# Shaping a minibinder against an integron cassette protein

We begin with a 76-residue minibinder that lays its second and third helices against a largely helical patch of its target, a putative integron gene cassette protein from bacteria.

Starting design: SSPEENLAFVERAIAYLERKAAELEARLAAGGENEEEIARELKIVKFLLMIAREAKEEGAPEDKVSFLREQLGPRQ

Target: MPKIVVTPVFPILESVISRFYGQGALSPTRKHDDIWLEIEQSYELPDLRKILLELQALQSLDDNDLLNLWSKNSAYDFQAPIDARNFFKFFTRWIHSAVHVA

Every structure and outcome we discuss is computed rather than measured.

On the binder's helix 2, Ile44, Phe47 and Ile51 cover a surface that includes target Trp36, Leu37, Phe90 and Trp94, and Phe67 joins them from helix 3. Around them, binder Lys43, Glu54 and Asp63 form salt bridges with target Glu40, Arg93 and Lys89, respectively. Near the binder's tail, Glu70, Gln71 and Gly73 make hydrogen bonds along target Lys31 and His32.

## Round 1: E54D

For E54D, the computed result is weaker binding. Aspartate keeps the salt bridge from helix 2 to target Arg93, with one methylene less. Perhaps the shorter reach strains that pairing, but the contacts alone do not explain the loss.

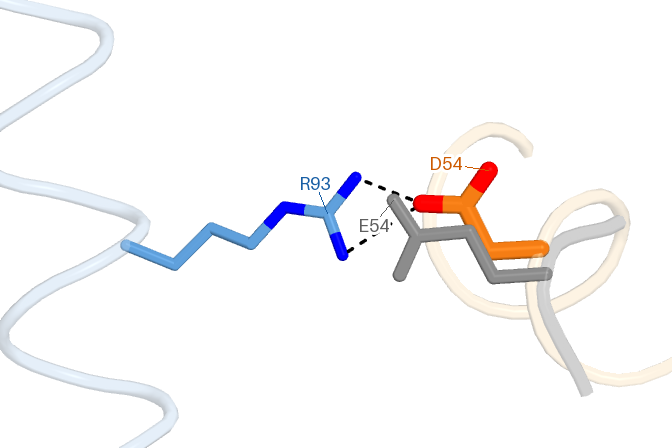
E54D beside target Arg93, with the old side chain gray, the new one orange and the target blue. In every panel, a dashed line is a polar contact in that particular model; the text follows the consensus of the predictions, so the two can differ.

## Round 2: R40H/F47A/M50I/E54T

The predicted effect of R40H/F47A/M50I/E54T on binding is strongly negative, and no reliable complex emerges. These helix 2 mutations remove the ring lying against target Trp36, Arg93 and Trp94, along with the acid paired with that arginine. Either loss could matter, but we cannot apportion blame among four changes.

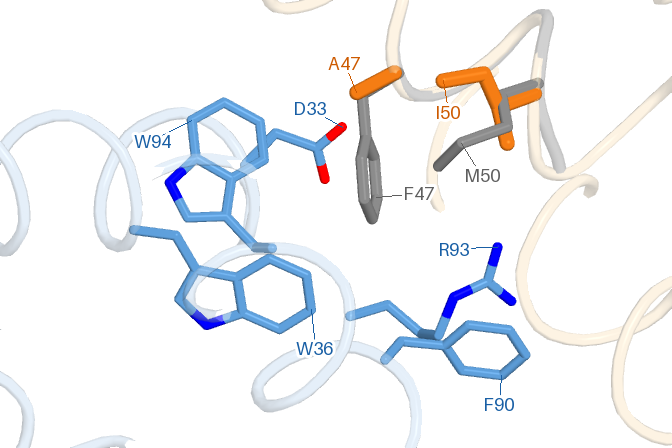
F47A and M50I, superimposed on the earlier pose, near target Trp36, Arg93 and Trp94.

## Round 3: F47L

The F47L variant is expected to bind far more weakly than the incumbent, still our starting design. This mutation alone leaves the binder's placement uncertain. Leucine is hydrophobic too, so target Trp36, Arg93 and Trp94 probably need the broad, flat face of a ring.

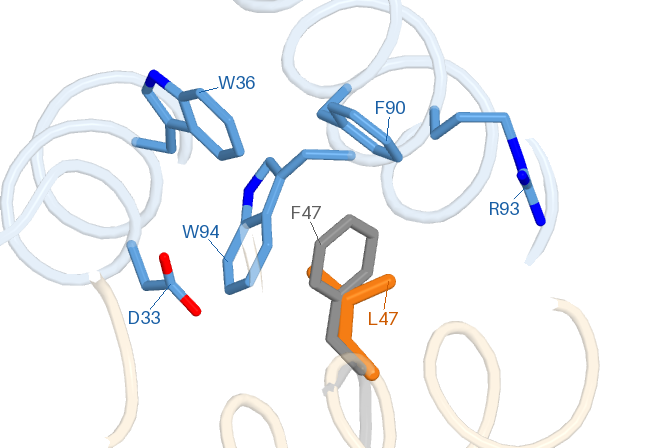
F47L, superimposed on the earlier pose, among target Trp36, Phe90, Arg93 and Trp94.

## Round 4: M50Q

With M50Q in place, the target is predicted to be engaged about as well as by the incumbent. Methionine and glutamine both just graze target Arg93 from helix 2, which suggests a peripheral position that tolerates polarity. We keep methionine.

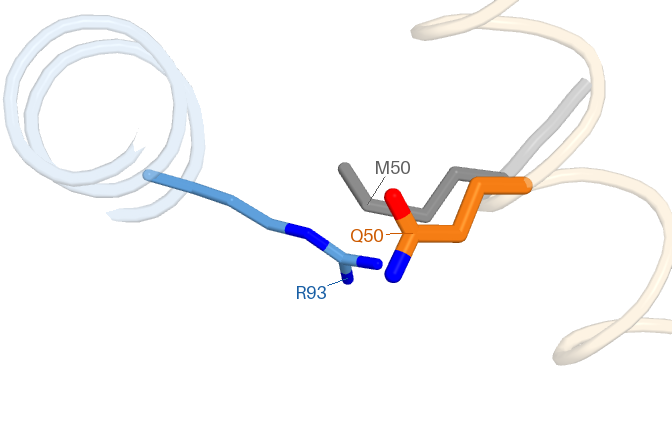
M50Q next to target Arg93.

## Round 5: I51Y/Q71T

What I51Y/Q71T does to modelled binding is weaken it greatly, leaving no dependable arrangement. In the incumbent, Ile51 rests on target Phe90, and Gln71 hydrogen-bonds to the backbone of target His32. Tyrosine may crowd the first site and threonine may fall short of the second; this round cannot separate them.

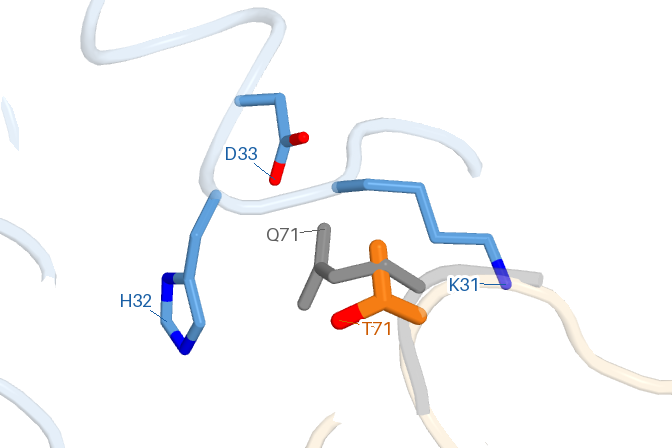
Q71T, overlaid on the earlier pose, with target Lys31, His32 and Asp33.

## Round 6: I51V/D63R

For I51V/D63R, we compute much weaker binding, again without a trustworthy complex. Valine trims the side chain that meets target Phe90, while arginine puts a positive charge where Asp63 pairs with target Lys89. Lost packing and repulsion are both plausible causes.

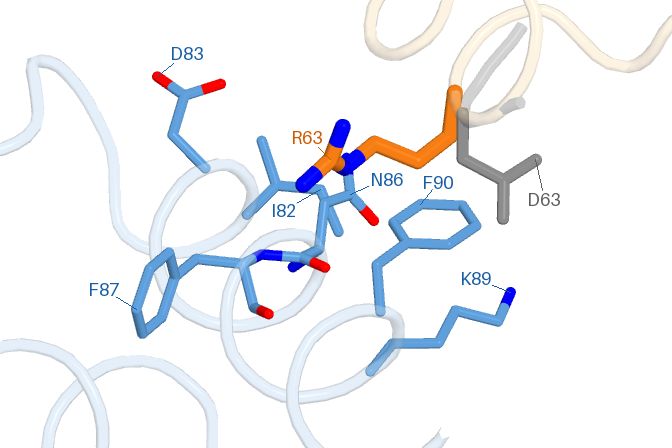
D63R, overlaid on the earlier pose, near target Asn86, Lys89 and Phe90.

## Round 7: Q71T

The effect of Q71T alone on predicted binding is sharply negative. Threonine only brushes target Lys31, His32 and Asp33, giving up glutamine's bond to the backbone there. Binder Glu70 and Gly73 also lose their backbone bonds to target Lys31, and binder Phe47 leaves target Trp36. A side chain that reaches the target backbone seems to steady this whole end of helix 3.

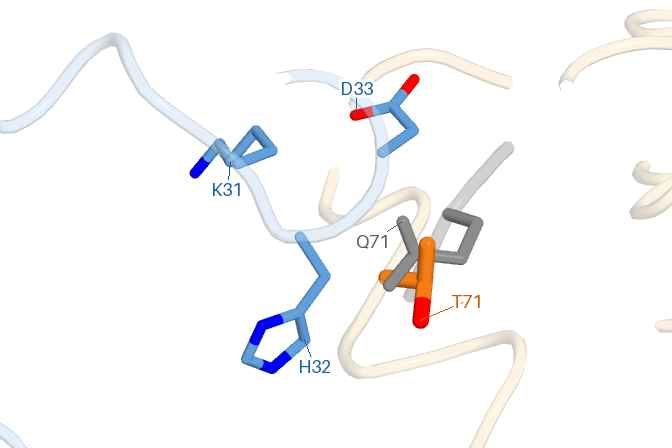
Q71T beside target Lys31, His32 and Asp33.

## Round 8: V45A

We expect the V45A variant to bind more strongly than the incumbent. Neither residue has a lasting contact with the target, so the interface offers no explanation. Alanine favors helices more than valine does and may stabilize helix 2. We carry V45A forward.

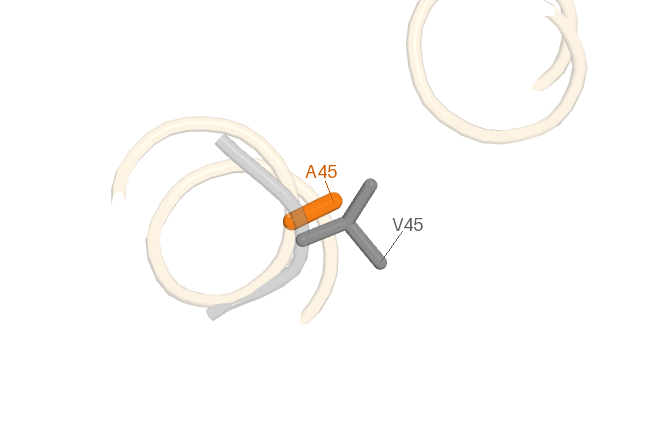
V45A, with no target residue near enough to show.

## Round 9: E36R/R40N

With E36R/R40N in place, predicted engagement of the target improves on the incumbent. On helix 2, Asn40 keeps arginine's packing against target Leu37 and adds a hydrogen bond to target Gln41. Binder Arg36 skims that same glutamine, where Glu36 had no steady partner. Either mutation could be responsible, and both go forward.

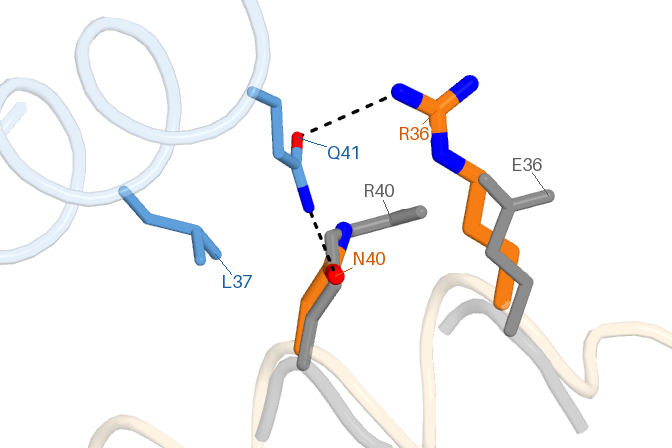
E36R and R40N with target Leu37 and Gln41.

## Round 10: K64Y/R75E

What K64Y/R75E does to computed binding is leave it about as it is. On helix 3, Tyr64 lies against target Lys89 and Phe90 and removes a positive charge near target Arg93. In the tail, however, Glu75 abandons arginine's contacts with target Thr29 and Lys31 and its salt bridge to target Asp34. A gain and a loss may cancel, and the incumbent stays.

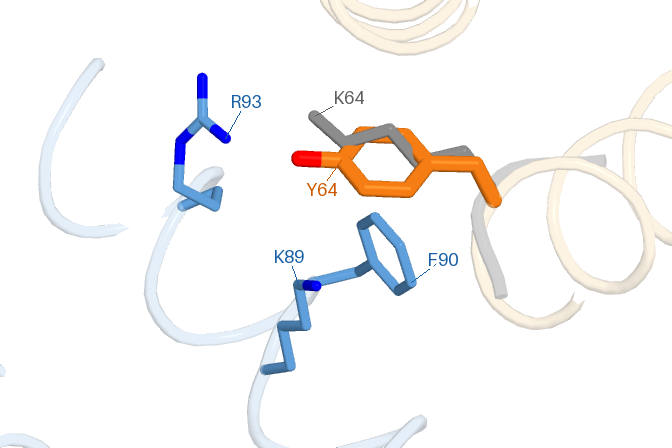
K64Y with target Lys89, Phe90 and Arg93.

## Round 11: E58Q/D63E/K64Y/Q71E

For E58Q/D63E/K64Y/Q71E, the computed result is tighter binding. Binder Glu63 holds the salt bridge to target Lys89 and, being longer, reaches target Asn86 and Phe90. Tyr64 packs as in the previous round, now with Arg75 intact. Glu71 still bonds to the backbone of target His32 and Asp33, despite the latter's like charge, while Gln58 makes no regular contact. All four mutations enter the incumbent, and we can credit only the set.

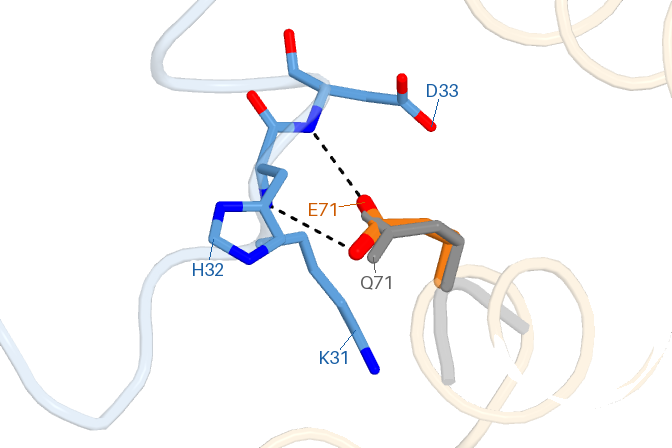
Q71E against target Lys31, His32 and Asp33.

## Round 12: N40D/F47W/E71Y/P74L

The modelled effect of N40D/F47W/E71Y/P74L on binding is heavily negative. Asp40 preserves its contacts and Trp47 even adds target Phe90, but the binder shifts. Tyr71 trades the bonds to the target backbone for one to target Asp34, and Leu74 loses hold of target Lys31. The larger rings may be pushing the binder out of its seat, though neither is tested alone.

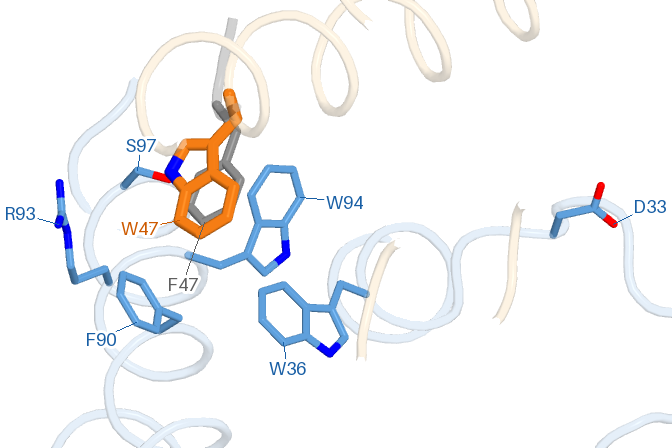
F47W among target Trp36, Phe90, Arg93 and Trp94.

## Round 13: K43H/E71Q

The K43H/E71Q variant is expected to bind on par with the incumbent. His43 still lies against target Leu37 and Trp94, and swaps the salt bridge to target Glu40 for a hydrogen bond. Gln71 maintains the bonds to the backbone of target His32 and Asp33, so reach and shape probably matter more there than charge. Neither mutation is kept.

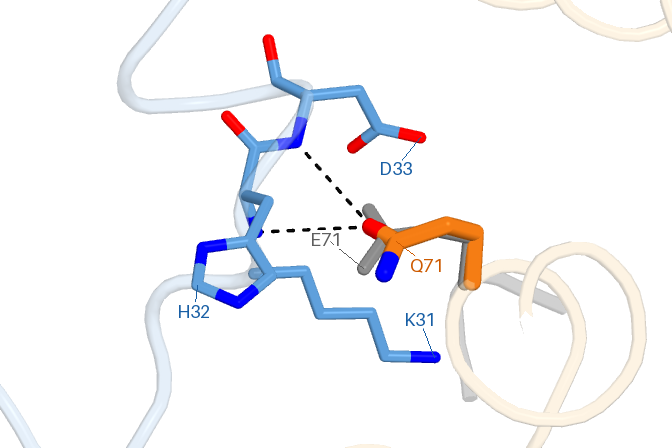
E71Q alongside target Lys31, His32 and Asp33.

## Round 14: P74A

With P74A in place, the modelled target is held about as well as by the incumbent. This loop position loses its backbone hydrogen bond to target Lys31 and retains only a glancing touch. That bond appears dispensable, but with nothing gained, proline stays.

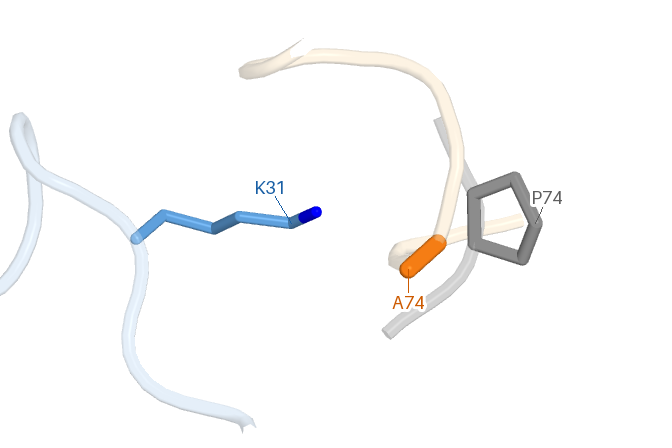
P74A near target Lys31.

## Round 15: I44L/L48A/I51L/Y64R

What I44L/L48A/I51L/Y64R does to predicted binding is weaken it severely, and the binder finds no convincing position. The leucines reshape side chains fitted against target Leu37, Trp94 and Phe90, Ala48 removes bulk from helix 2, and Arg64 brings positive charge near target Lys89. Poorer fit, repulsion or both could be at work.

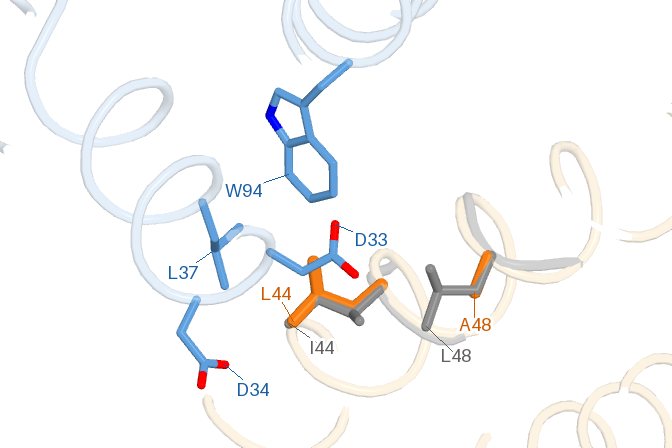
I44L and L48A, placed on the earlier pose, with target Asp33, Asp34, Leu37 and Trp94.

## Round 16: L48V/E63F

For L48V/E63F, computed binding is far weaker. Val48, like leucine, scarcely meets target Asp33. Phe63 packs against target Asn86, Lys89 and Phe90 but cannot form the salt bridge, and binder Tyr64 loses that lysine as well. The missing charge pair is the natural suspect, although valine could also unsettle helix 2.

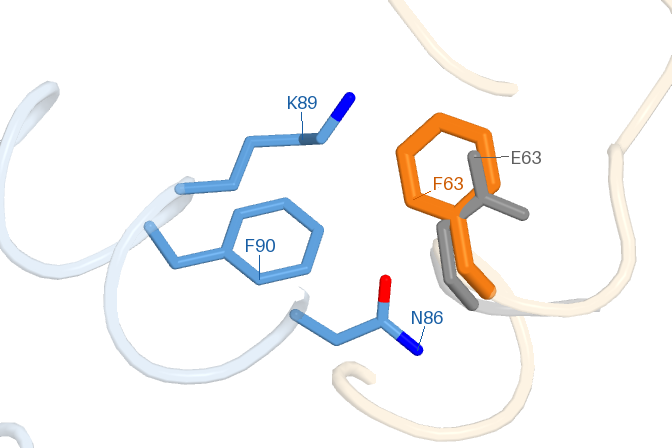
E63F with target Asn86, Lys89 and Phe90.

## Round 17: L48Q

The predicted effect of L48Q on binding is roughly neutral. Glutamine turns a faint contact with target Asp33 into a hydrogen bond, while binder Gly73 loses its backbone bond to target Lys31. The new bond may merely offset that loss, or replace one with water. We keep leucine.

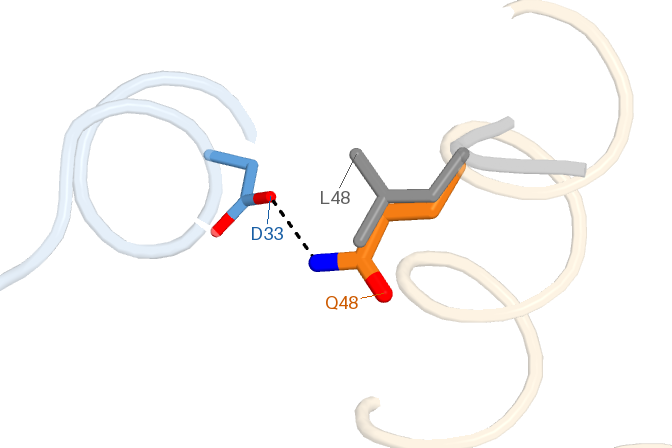
L48Q beside target Asp33.

## Round 18: N40R

We expect the N40R variant to bind about as well as the incumbent. Restored here, arginine packs against target Leu37 and hydrogen-bonds to target Gln41, just as asparagine does. Asn40 stays, but it appears unnecessary in this background, which cautions us against crediting it for round 9.

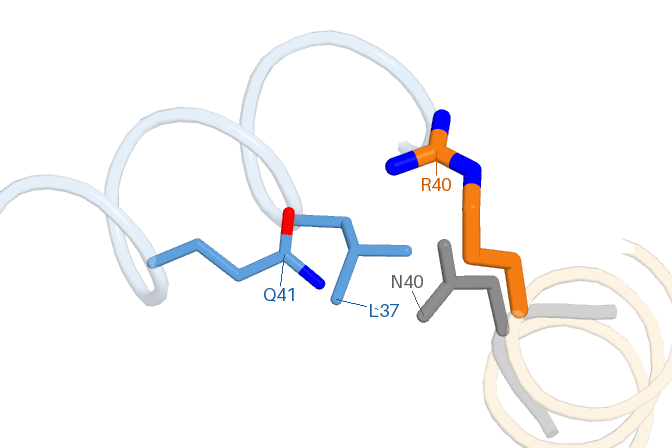
N40R with target Leu37 and Gln41.

## What this target wants

The best design comes from round 11 and carries E36R/R40N/V45A/E58Q/D63E/K64Y/Q71E. It is predicted to bind far better than the start, with a confidently modelled interface.

Final design: SSPEENLAFVERAIAYLERKAAELEARLAAGGENEREIANELKIAKFLLMIAREAKEQGAPEEYVSFLREELGPRQ

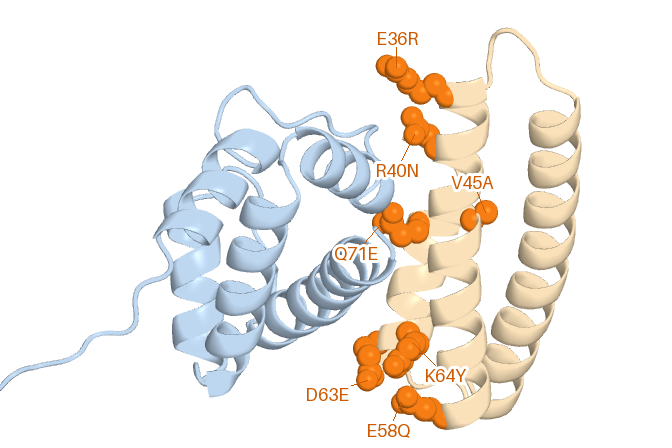
The final complex, with the target pale blue, the binder pale orange and side chains changed from the start as orange spheres.

The predictions favor a closely fitted hydrophobic center: binder Phe47 against target Trp36, Arg93 and Trp94, flanked by binder Ile44, Ile51 and Phe67. The case for Phe47 is direct, whereas the isoleucines change only alongside other mutations and Phe67 is never varied.

Around that center, they favor long polar side chains on the binder: glutamate at 54 for target Arg93, an acid at 63 for target Lys89, and glutamine or glutamate at 71 for the backbone of target His32 and Asp33. The best design also sets Tyr64 on target Lys89 and Phe90, pairs Arg75 with target Asp34, and benefits from Ala45 away from the interface. Binder positions 40, 43, 48, 50 and 74 allow some latitude.

They argue against leucine at 47 and against shortening 54 or 71. Less certainly, because the evidence comes from combined mutations, they also disfavor losing the acid at 63 and placing bulkier rings at 47, 51 or 71.